# A nanobody against a putative anti-sigma-factor antagonist

The starting design was a nanobody set against a mostly helical face of a putative anti-sigma-factor antagonist from Alphaproteobacteria. All structures and outcomes here were computed predictions, untested by experiment.

Target: MSITLSVQSAGNVATVVVRGALTSDTQTAFKQQVEPVLSNPSVSKIKLDFSGLQSIEAASSGMLMFLSATAKSKNKSLGVSNANQQVLAVMHKANLGKVLEIA

Starting design: QVQLVESGGGLVQAGGSLRLSCVVSGSISSIYVVGWYRQAPGKQRELVAAISSGGLTYYVDSVKGRFTISKDNAKKTVYLQMNSLKPEDTADYFCNLIAQGEIIFEVWGQGTQVTVSS

A model of the two together, with the target as the first chain:
Amino acid sequence: MSITLSVQSAGNVATVVVRGALTSDTQTAFKQQVEPVLSNPSVSKIKLDFSGLQSIEAASSGMLMFLSATAKSKNKSLGVSNANQQVLAVMHKANLGKVLEIA
Amino acid sequence: QVQLVESGGGLVQAGGSLRLSCVVSGSISSIYVVGWYRQAPGKQRELVAAISSGGLTYYVDSVKGRFTISKDNAKKTVYLQMNSLKPEDTADYFCNLIAQGEIIFEVWGQGTQVTVSS
């Protein structure tokens, strides 16, 4: 399993296109690729595009919660779009809609 | 360098209570999330509850109203108060920390067993 991110910036908005699977084996690579976007002072809105994300392990819910808390602490918004049914089910079971926009 | 030590697990009768503790050793930044996860035999590890450094709390539906997550900043400790325990709460419970260091890092504790007898 692998995970790759493509970051596209337009003004203050960064769209992060995620491909692969978010698991314990890929979580470090995911964290490392997202960190520059969270730290970029020109970015105020982060959109995670999950159209290429095939699956997410339930244990990875904490990483998404962390990204939400980090974005909020830096006055950035964080949202998720285009998640498939399996990924949405995991995210809803973990109540992630309380801390990030899910479209 | 950062370590998590869980305690408070044990055997309890259904309807009883336990309080789990997760002590964080070492230095961490002001931005973090601590979660309690559980894993029953043959099941995936699943989130139970989480708390952010800013005090936001999260619960899965199966524990809402029964479990409370809290933190004590002075003691660097995160608690999971588990009330009205049911046999289906039987699992290994793990503390997880995700925090900002030089890079984002994640730490798991070794776990503490909770067994709820009927």

Numbering runs sequentially along each chain, without an antibody scheme, and residues belong to the binder unless marked as the target's.

V33 in CDR1, with I98 and I104 in CDR3, surrounded target F66, while L47, A50 and Y58 covered target M65. Polar links bordered this hydrophobic center, including salt bridges from E46 to target K93 and from E106 to target K31. Each candidate was made from, and compared with, the best design so far, called the template.

## 1. I31T/I98V/Q100K

I31 lay against target T70 and S73, I98 covered target G62, M63 and F66, and Q100 hydrogen-bonded to target E35. With all three changed, the modelled interface improved, and this became the template.

T31 reached target F66, V98 kept target M63 and F66, K100 formed a salt bridge with target E35, and W108 met target A59. Charge pairing and smaller side chains may both have helped, but this candidate could not separate them.

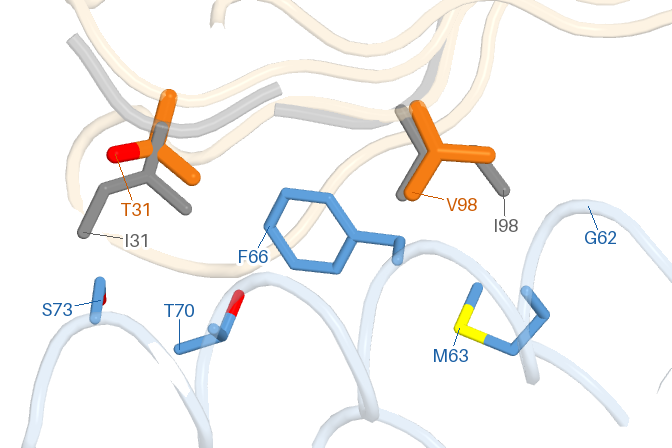
I98V and I31T near target G62, M63, F66, T70 and S73, with old side chains gray, new ones orange and target residues blue. Dashes in these pictures mark polar contacts in a single prediction; only those that persist from model to model count as bonds in the text.

## 2. G54A

G54 in CDR2 had no stable contact with the target. Alanine underperformed in silico and was dropped. It made no lasting contact either, and W108 lost target A59. The loop may have needed glycine's backbone freedom.

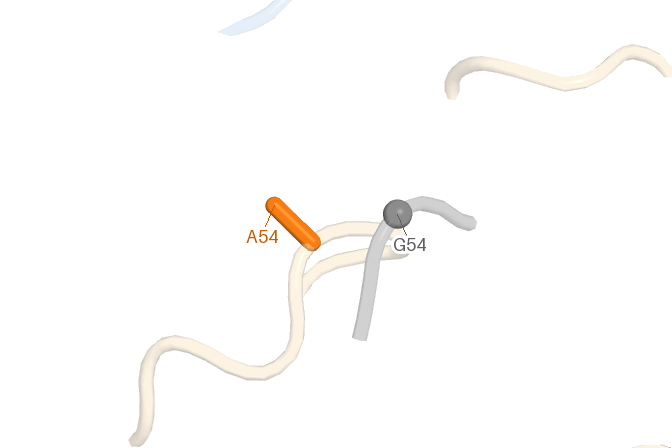
G54A, with no target residue near enough to draw.

## 3. S52L

S52, also in CDR2, lacked a consistent target partner. The predicted effect was positive, and leucine was kept. It only grazed target A69, while L47 lost target M65, so the contacts did not clearly explain the gain.

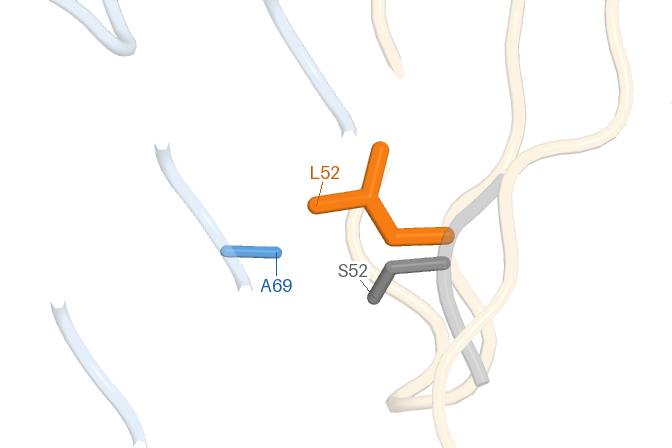
S52L beside target A69.

## 4. A50L/V98S/K100V

A50 rested on target M65, V98 covered target G62, M63 and F66, and K100 paired with target E35. The modelled interface deteriorated sharply, and the template stood.

The binder could no longer be placed reliably. Crowding at 50, lost hydrophobic surface at 98 and lost charge at 100 were all plausible causes.

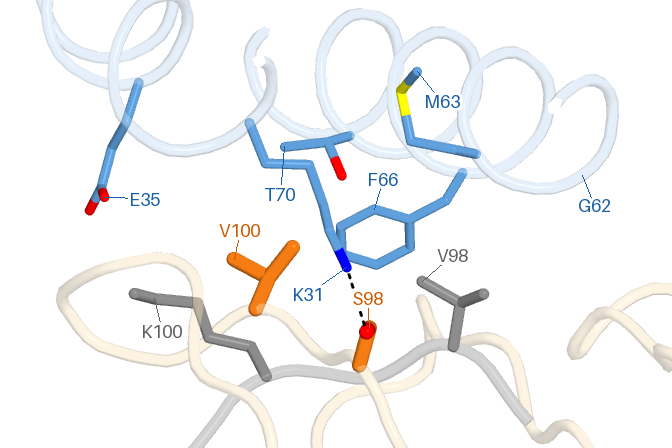
V98S and K100V among target K31, E35, G62, M63, F66 and T70.

## 5. V33S

V33 in CDR1 sat against target M65 and F66. Serine was predicted to be very harmful and was discarded. No dependable binding arrangement emerged, probably because a small polar group covered these hydrophobic residues poorly.

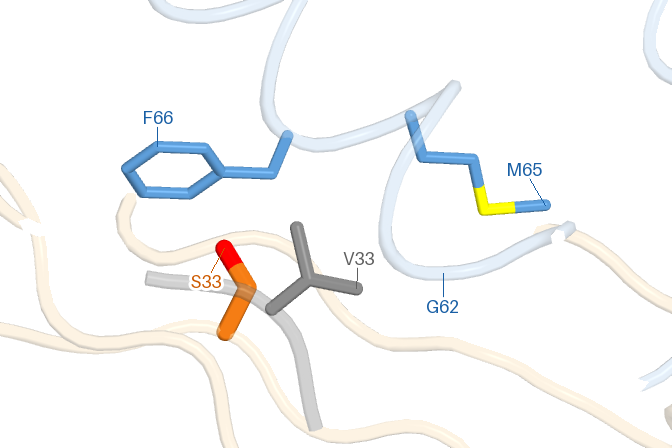
V33S overlaid on the template's pose, near target G62, M65 and F66.

## 6. E106R

E106 in CDR3 hydrogen-bonded to target Q27. The charge reversal had a strongly negative predicted effect and was rejected. The binder's placement became uncertain; arginine may have disrupted that bond and repelled nearby target K31.

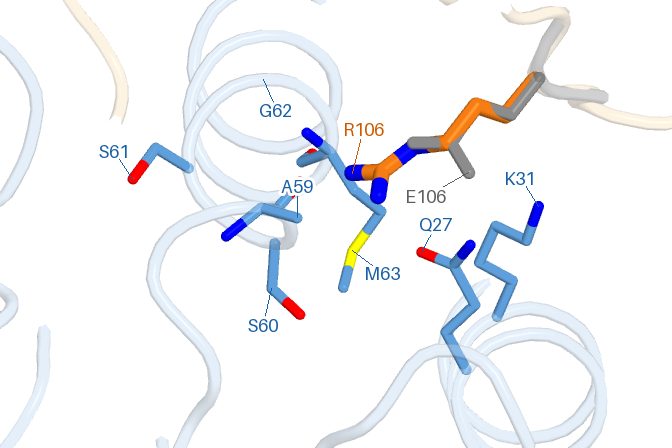
E106R overlaid on the template's pose, near target Q27, K31 and A59 through M63.

## 7. A99I

A99 in CDR3 brushed target F66. This candidate underperformed badly in silico and was set aside. Isoleucine still only skimmed that ring, and V98 lost target G62, suggesting that the bulk disturbed its neighbor.

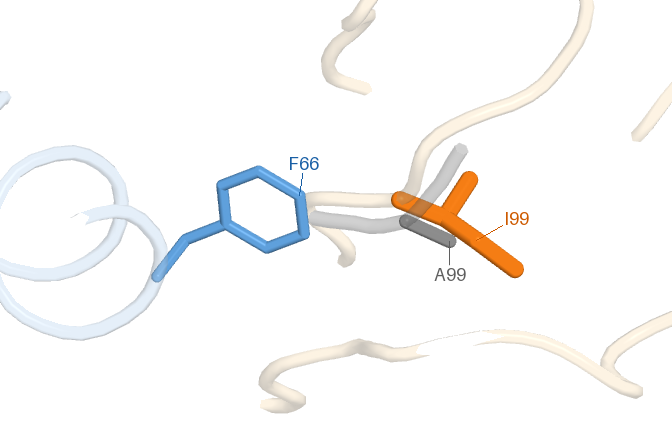
A99I beside target F66.

## 8. Y58D

Y58 in CDR2 lay across target M65, K98 and V99. The modelled interface improved greatly, making this the template.

Aspartate retained only the contact with target M65, so added packing was no explanation. Removing an awkward ring may have helped. Attraction to target K98 was also possible, although no salt bridge appeared.

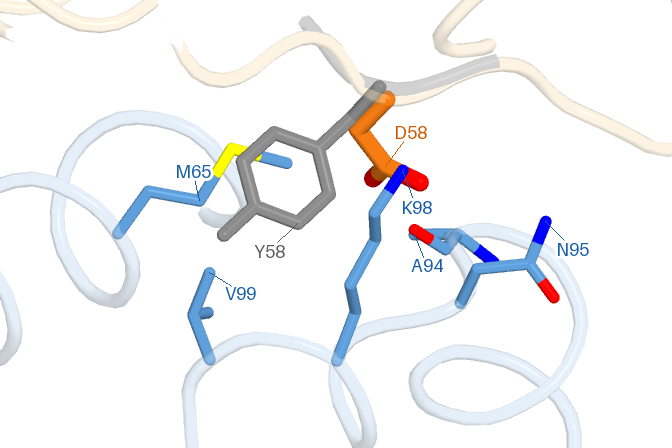
Y58D among target M65, A94, N95, K98 and V99.

## 9. V98I

V98 contacted target G62, M63 and F66, and this change restored the starting residue. It was predicted to be harmful, so valine stayed. Isoleucine reached the same partners, leaving the cause unclear, though its extra carbon may have made the fit too tight.

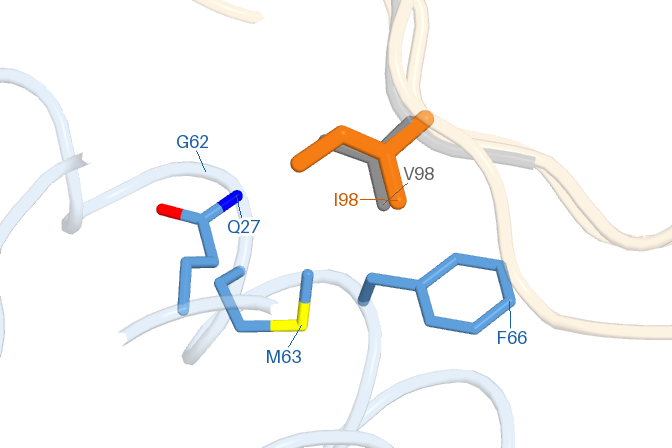
V98I near target Q27, G62, M63 and F66.

## 10. Y32G

Y32 in CDR1 made only glancing contact with target F66. With glycine the modelled interface deteriorated severely, and tyrosine was retained.

G32 had no stable partner, T31 lost target F66 and A69, and V98 lost target G62. The tyrosine probably braced the residues that made those contacts.

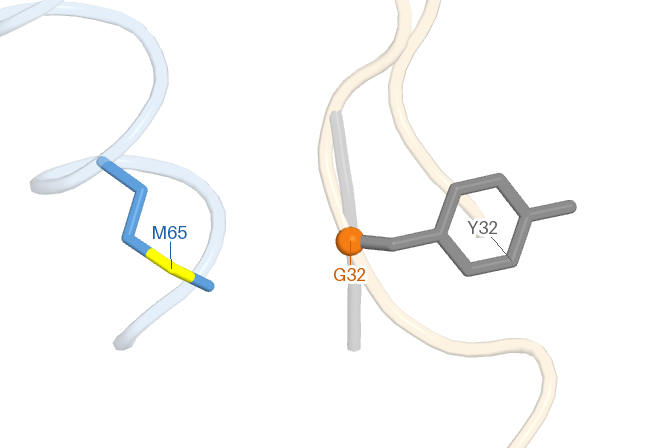
Y32G near target M65, with the template overlaid on the candidate's pose.

## 11. D58T

D58 leaned on target M65. Threonine was predicted to be harmless but offered no advantage, so aspartate remained.

T58 hydrogen-bonded to the backbone of target A94, and L47 regained target M65. Since a neutral residue served about as well, the earlier gain likely owed more to size than to charge.

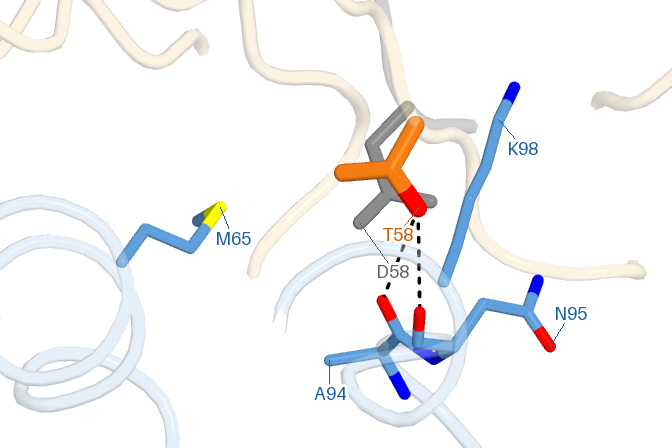
D58T near target M65, A94, N95 and K98.

## 12. I104R

I104 in CDR3 nestled among target K31, E35, M63 and F66, its backbone hydrogen-bonding to that lysine. The predicted effect was strongly negative, and the change was dropped. No trustworthy complex emerged, perhaps because a charge was poorly accommodated beside target M63 and F66.

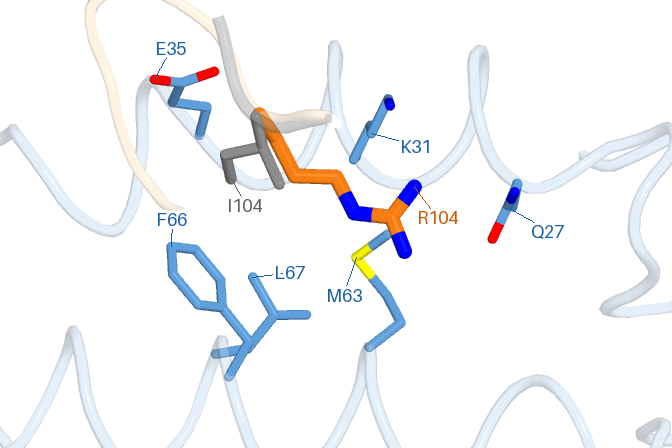
I104R overlaid on the template's pose, near target Q27, K31, E35, M63, F66 and L67.

## 13. I103L

I103 in CDR3 lightly touched target E35. The modelled interface held about level, and the template was unchanged. Leucine made the same faint contact, consistent with swapping similar side chains at the rim.

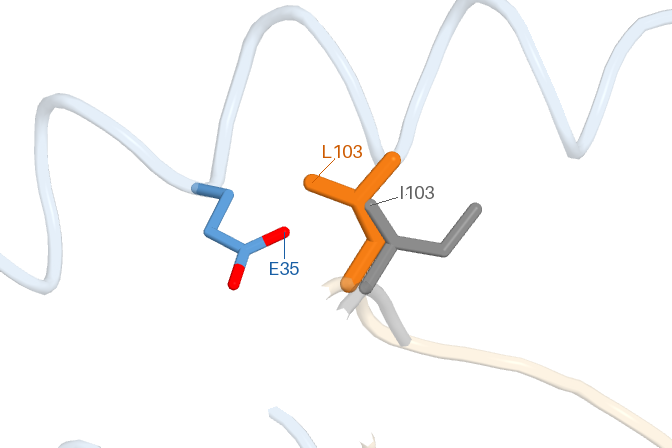
I103L beside target E35.

## 14. I103F

The same isoleucine, just within reach of target E35, became aromatic. This candidate outperformed the template in silico and replaced it. Phenylalanine also merely grazed target E35, so the contacts left the gain unexplained.

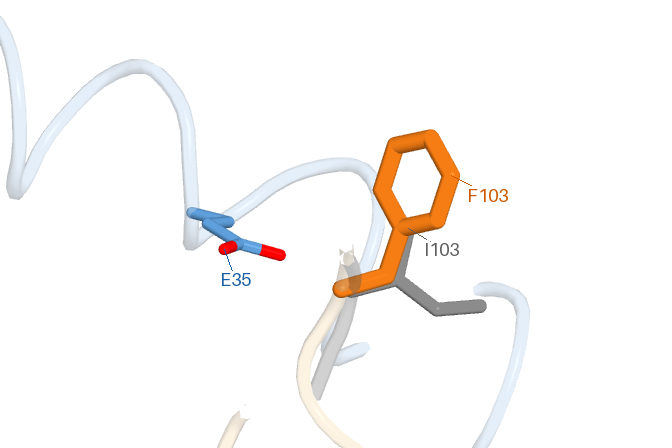
I103F beside target E35.

## 15. F103H

F103, in marginal contact with target E35, was exchanged for a more polar ring. The predicted effect was neutral, and phenylalanine stayed. Histidine touched the glutamate just as lightly, hinting that ring shape mattered more here than hydrophobicity.

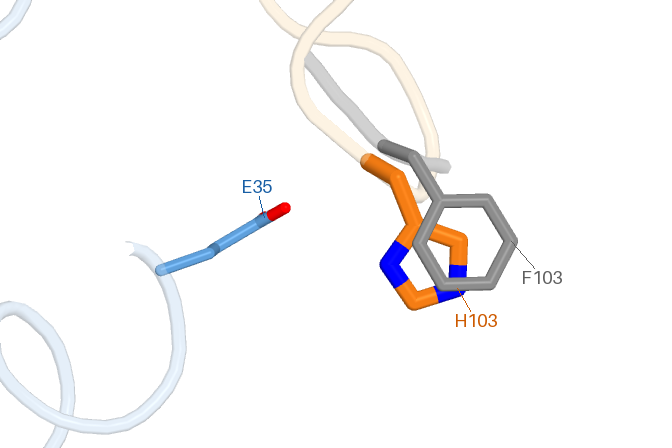
F103H beside target E35.

## 16. T31I

T31 in CDR1 rested against target F66 and A69. Restoring the starting isoleucine was predicted to be very harmful, and the template stood. The binder had no reliable placement, suggesting that the larger residue no longer fitted alongside the accumulated changes.

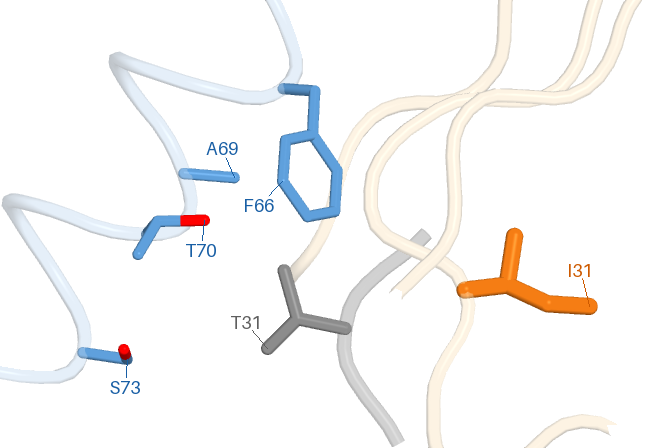
T31I overlaid on the template's pose, near target F66, A69, T70 and S73.

## 17. T31S

This change removed a methyl group from T31, which contacted target F66 and A69. Serine underperformed by a wide margin in silico and was rejected.

It only brushed target F66 and T70, while L56 lost target K98 and D61 lost its hydrogen bond to target N95. Threonine's intermediate size apparently seated the binder better than either alternative.

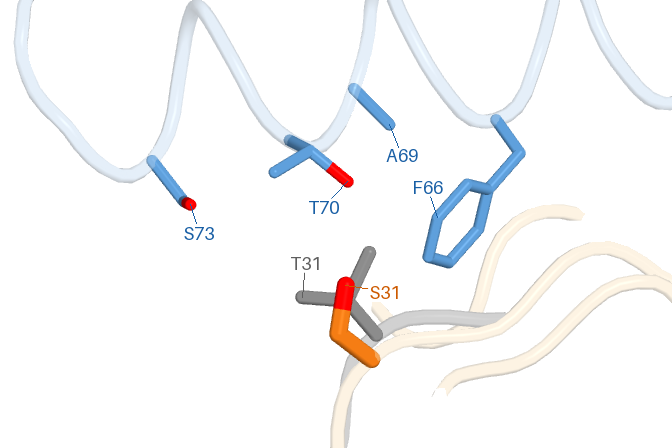
T31S near target F66, A69, T70 and S73.

## 18. I104K

Lysine replaced the isoleucine lodged among target K31, E35, M63 and F66. The modelled interface deteriorated drastically, so isoleucine remained. As with arginine, the binding geometry was unresolved. Any attraction to target E35 seemingly could not repay the loss of a branched hydrophobic group.

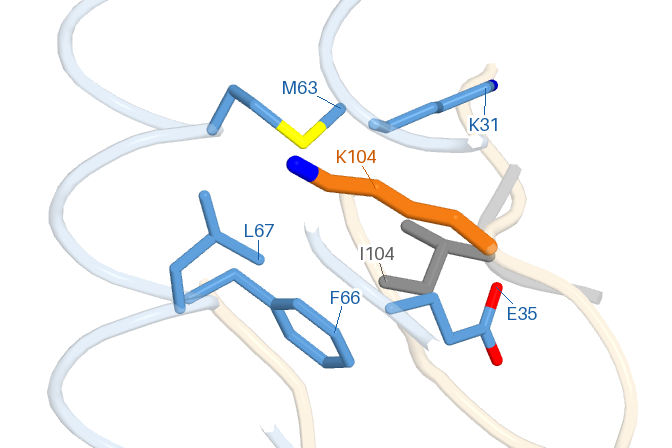
I104K overlaid on the template's pose, near target K31, E35, M63, F66 and L67.

## The final design and what the predictions favor

Candidate 14 was the best overall. Carrying I31T/S52L/Y58D/I98V/Q100K/I103F, it far outperformed the starting design in silico.

Final design: QVQLVESGGGLVQAGGSLRLSCVVSGSISSTYVVGWYRQAPGKQRELVAAILSGGLTDYVDSVKGRFTISKDNAKKTVYLQMNSLKPEDTADYFCNLVAKGEFIFEVWGQGTQVTVSS

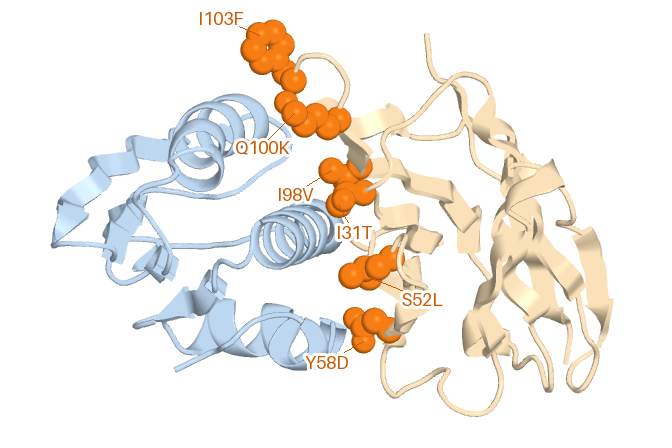
The final complex, with the target pale blue, the binder pale orange and side chains that differ from the start as orange spheres.

The predictions favored compact, branched side chains over target M63, M65 and F66: threonine at 31, valine at 33 and 98, and isoleucine at 104. Around this center, K100 paired with target E35, E46 paired with target K93, and E106 hydrogen-bonded to target Q27, although only E106 was tested alone. Y37 and W108 met target A59, and the stretch from L56 to D61 engaged target N95, K98 and V99.

Small polar residues were preferred to tyrosine at 58. Positions with little direct contact also counted, favoring tyrosine at 32, leucine at 52, glycine at 54 and a ring at 103. The changes to avoid, as modelled, were positive charge at 104 or 106, serine at 31 or 33, glycine at 32, and added bulk at 31, 98 or 99.